Student: A tyrosine juts from a helix in the middle of this site, on a PadR family transcriptional regulator from Actinomycetes. What does a 79-residue minibinder place around it?

The target is: MPHGPVRVTEPLLAVLNALLEADDYELHGWAIMKTTGKSGPTIYKILERLAESGWVTSRWDTHTEPGKPRRRYYQLTGHGAASARQLIAQRQTKTATTTQVRLAFGWCRA

The starting binder is: MKREAREMARKIRMLKKRGKNTKEMDVLLEEYLRLLKRLDEEDLSGEERRRIFRRLEMIMDFLMEMFYHMWNSEDDDNQ

Predicted starting complex, target first:
């Protein structure tokens, strides 16, 4: 049973996977949108929920490139990374177990 | 905050003149304005105000990144 207030959805899992695969578990908003293929409004709501749950923190970019506005980076916390891995593993186990039983043996009555 | 919203509205208009699809930005700016209205008009607790400020910051960060990439890319909508 998930402890946090975060509901598990496919877009949530996509965001968590993107962050877990990123260096230092850190990406800025545009990178998350491009990596996940989800809309900006969808990503914003997910990150806001993750931040409220303590899974994500954010900070301003300390490196300012000429001609670029300062950007906010989103990073999984230690708690967030551990929780995300556990959530993804739980989801994969449930899906794999169900699918594997059906595909491997079909009717298991032979 | 109101000034940032007016400036972003102007930026969205610039993208529209270039033929860019700004639907997602329109949605986010509408939410930003809705939250600003709540700050001005509702009697909110300190915790509620702090939550709204965090949301306002996140929305504007997204809008600024979306604008930057759409404005500086000639091929965003060529796909």
């Amino acid at each position: 049973m998930p402890h946090g207030p975060v509901r598990v959805t496919e877009p949530l899992l996509a965001v968590l996977n993107a962050l877990l695969e990123a260096d230092d578990y850190e990406l800025h908003g545009w990178a998350i949108m491009k990596t996940t293929g989800k809309s900006g409004p969808t990503i914003y709501k997910i990150l806001e929920r993750l931040a409220e749950s303590g899974w994500v923190t954010s900070r301003w970019d300390t490196h300012t490139e000429p001609g670029k506005p300062r950007r906010r980076y989103y990073q999984l916390t230690g708690h967030g990374a551990a929780s995300a891995r556990q959530l993804i593993a739980q989801r994969q186990t449930k899906t794999a177990t169900t699918t594997q039983v059906r595909l491997a043996f079909g009717w298991c009555r032979a | 905050m109101k000034r940032e919203a007016r400036e972003m509205a102007r930026k969205i208009r610039m993208l529209k003149k270039r033929g860019k699809n700004t639907k997602e930005m329109d949605v986010l700016l509408e939410e930003y304005l809705r939250l600003l209205k709540r700050l001005d008009e509702e009697d909110l607790s300190g915790e509620e105000r702090r939550r709204i400020f965090r949301r306002l910051e996140m929305i504007m960060d997204f809008l600024m990144e979306m604008f930057y990439h759409m404005w500086n890319s000639e091929d965003d909508d060529n796909q």

Tutor: That is target Y44, surrounded by L28 from binder helix 2 and R55, M58, I59 and F62 from binder helix 3. Every structure and change in binding we discuss is predicted, not measured.

Student: With E65R and Y68E in the binder, is binding tightened or loosened?

Tutor: Loosened, by the look of the prediction. Binder E65 hydrogen-bonds to target H28 and the backbone of G29 and W30, and forms a salt bridge with R71. Arginine loses these bonds and brings a like charge near R71. Binder Y68 rests on target loop residues K68 and P69, whereas glutamate only grazes P69. Either replacement could be responsible, and the start remains the current lead.

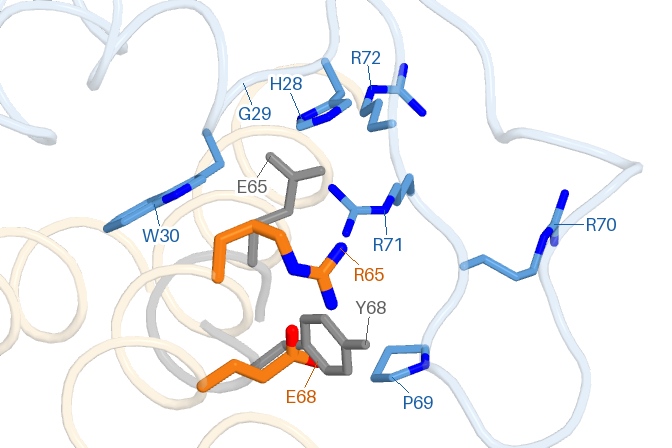
E65R and Y68E near target H28, W30, P69 and R71, with old side chains gray, new ones orange and target residues blue. These views use one predicted model apiece and draw its polar contacts as dashes; the text follows the consensus of the predictions, so the two can differ.

Student: Should L28I with E65L be avoided?

Tutor: Yes, predicted binding drops sharply. Binder L28 lies against target G40, P41 and Y44, but this design cannot be placed reliably, so its contacts are unknown. A leucine side chain cannot make the hydrogen bonds of E65, a plausible cost, though the isoleucine may hurt too.

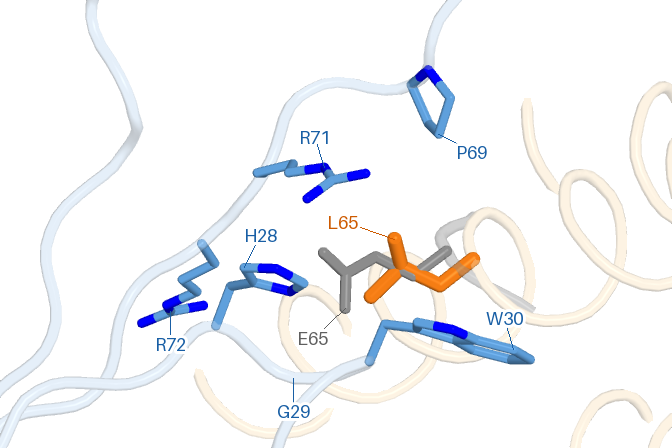
E65L beside target H28, G29, W30 and R71.

Student: Choose one label for L35W: beneficial, detrimental, or neutral.

Tutor: Neutral, as modelled. Leucine and tryptophan alike only brush target Y44 from helix 2. Elsewhere, binder E31 gains a hydrogen bond to Y44, while E24 and R55 lose some contact. The current lead keeps its leucine.

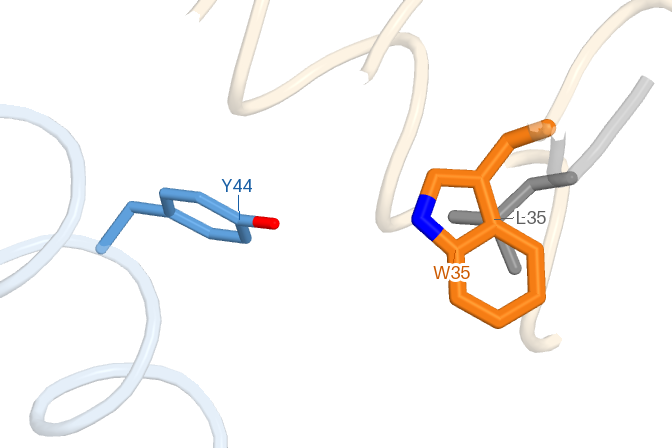
L35W and target Y44.

Student: In which direction does E57W push binding?

Tutor: Downward, in the prediction. Binder E57, on helix 3, forms a salt bridge with R72 on a target strand. Tryptophan hardly reaches that arginine, so it seems to give up a charge pair for little packing.

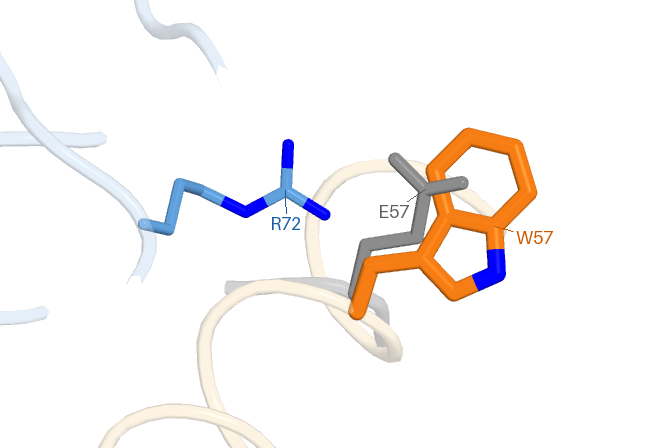
E57W and target R72.

Student: Any binding penalty from E24D?

Tutor: None; it's a large predicted bonus, and this design becomes the current lead. Binder E24, on helix 2, touches target S39 and P41 and hydrogen-bonds to the backbone of G40. Aspartate keeps only the P41 contact, and binder R55 comes away from Y44, so the contacts don't explain the gain. A short acid may suit the start of this target helix, where backbone groups tend to favor negative charge.

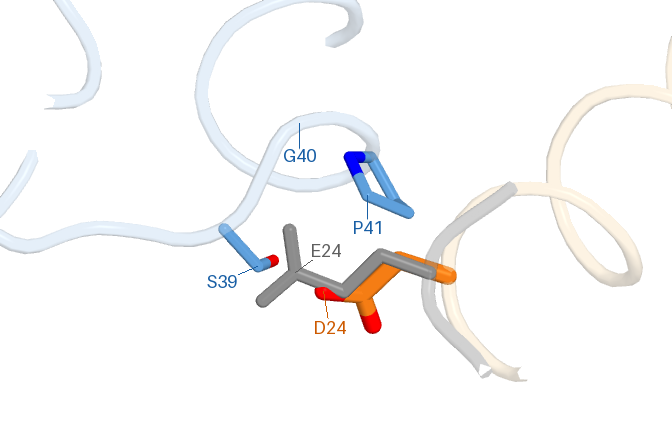
E24D beside target S39, G40 and P41.

Student: Would that lead bind better or worse after D61T and Y68M?

Tutor: Worse, by the computed result. Binder D61 sits against target W60 and pairs with the charge of R72, while threonine merely touches R72. Methionine loses most of the tyrosine's contact with the target loop. The two costs can't be separated here.

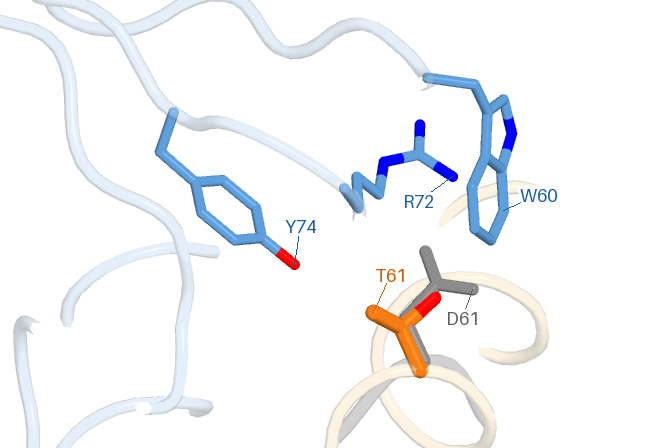
D61T near target W60, R72 and Y74.

Student: Does F62S tighten or loosen binding?

Tutor: It is expected to loosen it greatly. Binder F62 reaches from helix 3 into a largely hydrophobic pocket lined by target G29, M33, I43, Y44, L47 and Y74. No dependable complex emerges with serine, which is presumably too small and polar to fill it.

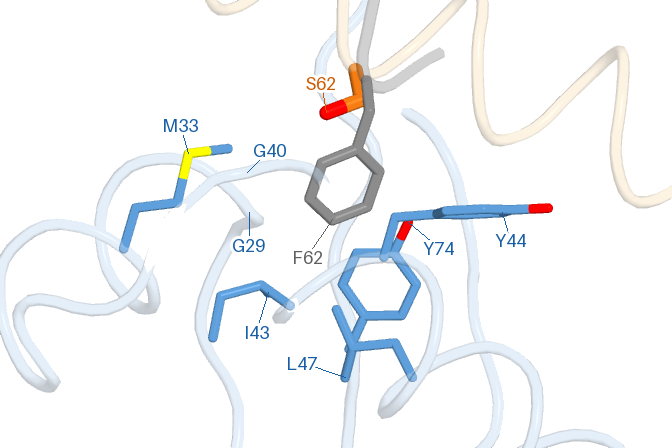
F62S among target M33, I43, Y44, L47 and Y74.

Student: Should F62I with H69V be avoided?

Tutor: Yes, modelled binding falls steeply, and the binder's placement becomes uncertain. Isoleucine is hydrophobic, but it branches near the backbone and may fit the pocket poorly. Binder H69 also leans on target W30, which valine may not reach, so neither replacement takes the blame alone.

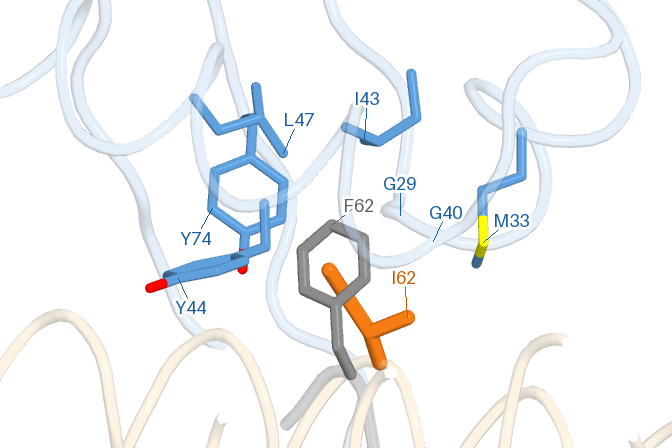
F62I among target G29, M33, I43 and Y44.

Student: Is L28F with M58H beneficial, detrimental, or neutral?

Tutor: Strongly detrimental, as predicted. Binder M58 nestles among target Y44, L47, E48 and Y74. Histidine keeps only Y44 of these and touches R72 instead. Phenylalanine at 28 retains P41 and Y44 and adds G40. I suspect the lost methionine packing, although the bulkier ring at 28 could contribute.

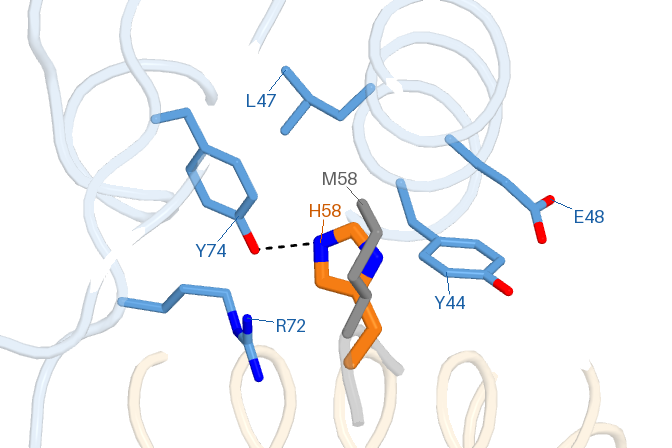
M58H with target Y44, L47, E48, R72 and Y74.

Student: Which way does D24T push binding?

Tutor: Far downward, by prediction. Binder D24 rests on target P41, while the threonine design has no trustworthy bound arrangement. Threonine is also short, which suggests that aspartate's charge or shape matters as well as its length.

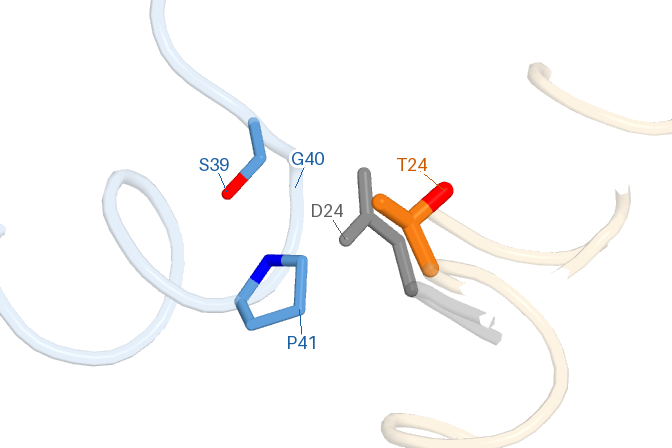
D24T beside target S39, G40 and P41.

Student: Any penalty from D61K and Y68D?

Tutor: Yes, a heavy predicted penalty, with no reliable structure to inspect. Lysine puts a positive charge where binder D61 pairs with target R72, so repulsion is plausible. Aspartate also removes the ring lying on target K68 and P69. The current lead still carries only E24D.

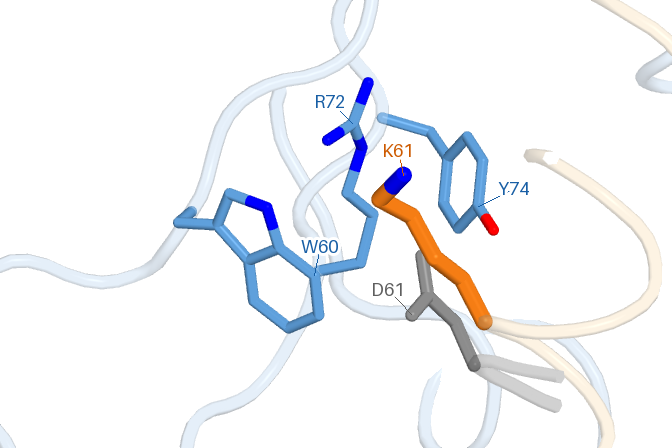
D61K near target W60, R72 and Y74.

Student: Would it bind better or worse after E47R and R55K?

Tutor: Better, according to the prediction, and both helix 3 replacements join the current lead. Binder position 47 has no stable target contact before or after. Lysine at 55 still touches target E48, but without the arginine's salt bridge. Binder D61 trades its salt bridge for hydrogen bonds to target Y74 and the R72 backbone, while binder E65 loses those to H28 and G29. These mixed shifts offer no clear explanation.

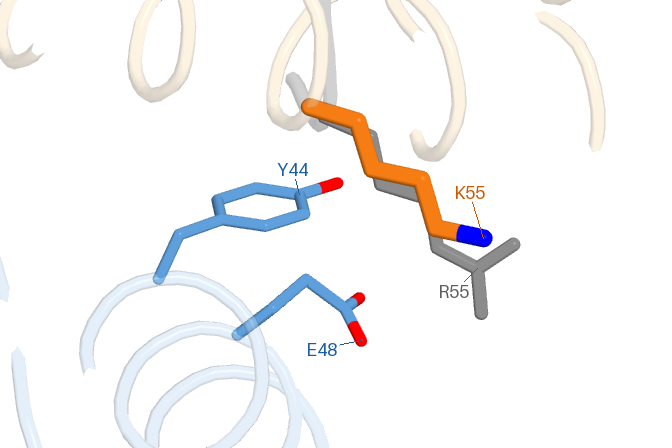
R55K beside target Y44 and E48.

Student: With D61G and F62M, is binding tightened or loosened?

Tutor: Tightened, by the look of the model, and both carry forward. Glycine gives up the aspartate's hydrogen bonds and scarcely meets target W60 and R72. Methionine keeps target G29, M33, I43 and Y44 but loses G40, L47 and Y74. Meanwhile binder E57 gains a hydrogen bond to target W60, binder M64 reaches R70, and binder L28 meets G40. Perhaps slimmer side chains let the helix settle differently, but neither replacement can be credited alone.

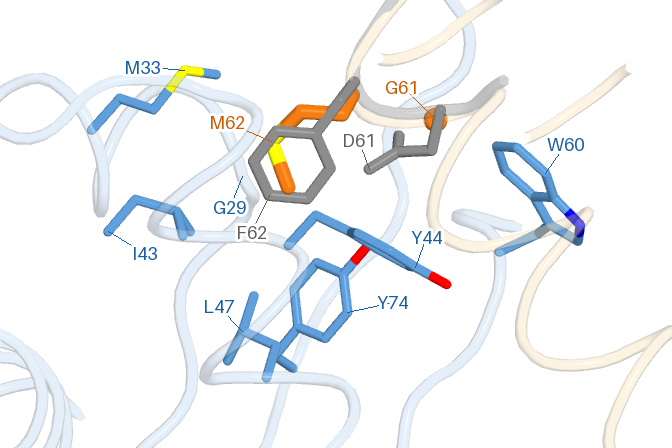
F62M and D61G with target M33, I43, Y44, W60 and Y74.

Student: Should Y68D by itself be avoided?

Tutor: Not necessarily; it's predicted to be neutral, and the current lead stands. Aspartate keeps target P69 and loses K68, so the ring looks dispensable. That points toward D61K as the trouble in their earlier pairing, though the surrounding binder now differs.

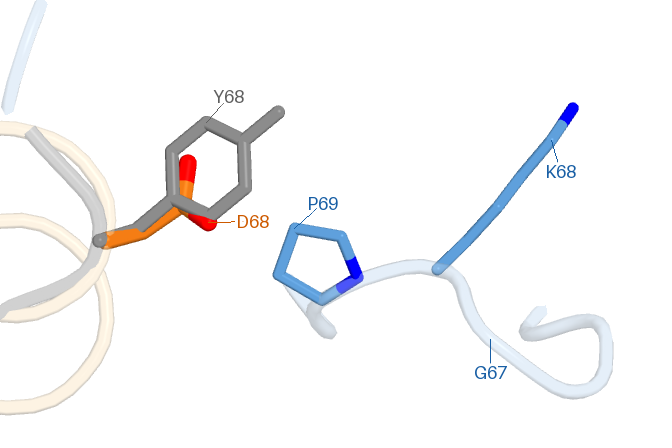
Y68D beside target G67, K68 and P69.

Student: Which label fits L28H: beneficial, detrimental, or neutral?

Tutor: Detrimental, by a wide computed margin. Binder L28 covers target G40, P41 and Y44, and with histidine no convincing complex appears. A polar ring probably suits that nonpolar patch poorly.

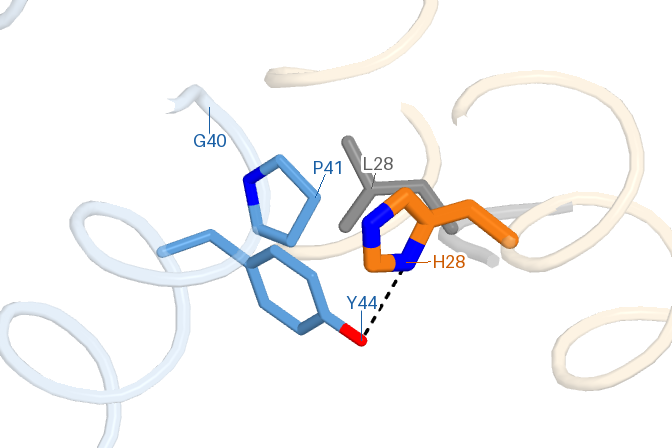
L28H near target G40, P41 and Y44.

Student: In which direction do E57P and Y68W push binding?

Tutor: Nowhere; predicted binding stays about level, and neither is kept. Proline still touches target W60 and R72 but loses the glutamate's hydrogen bond and salt bridge. Tryptophan lies on target K68 and P69 as tyrosine does. New contacts, from binder R54 to target E52 and from the binder's M58 backbone to Y74, may offset the loss.

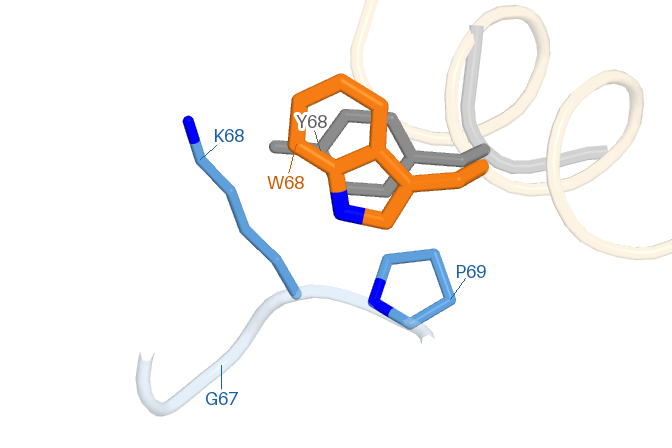
Y68W beside target G67, K68 and P69.

Student: Which design comes out best overall?

Tutor: The one carrying E24D, E47R, R55K, D61G and F62M, predicted to bind far better than the start. Its confidently modelled interface includes a salt bridge from binder K55 to target E48, and the E65 hydrogen bonds are back in place.

Its sequence is: MKREAREMARKIRMLKKRGKNTKDMDVLLEEYLRLLKRLDEEDLSGRERRRIFRKLEMIMGMLMEMFYHMWNSEDDDNQ

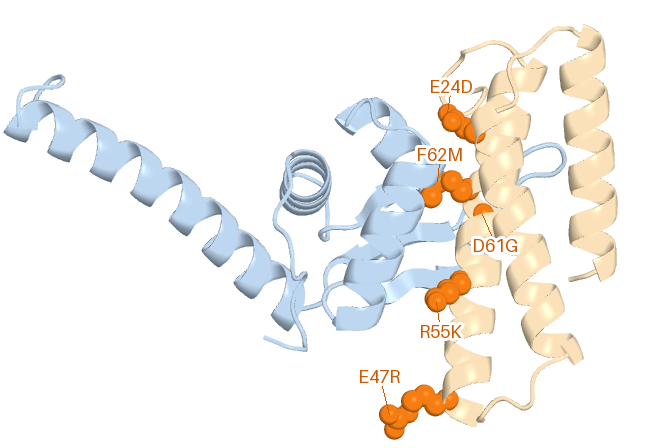
The whole final complex, with the target pale blue, the binder pale orange and side chains that differ from the start as orange spheres.

Student: So what does this target want from a binder?

Tutor: The predictions favor a hydrophobic core around target Y44: binder L28, M58 and I59, with phenylalanine at 62 or, better, methionine there together with glycine at 61. They favor aspartate at 24 beside target P41, glutamate at 65 by target H28 to W30, and glutamate at 57 facing R72, although proline there is tolerated alongside Y68W. In the best model, positive side chains at binder 51, 54 and 55 meet target E48 and E52. Binder positions 35 and 68 look more forgiving.

The predictions argue against serine at 62, histidine at 28, threonine at 24 and tryptophan at 57. With less certainty, because these come in paired replacements, they also disfavor histidine at 58, isoleucine at 62, leucine at 65, and positive charge at 61 or 65, next to the target's arginines.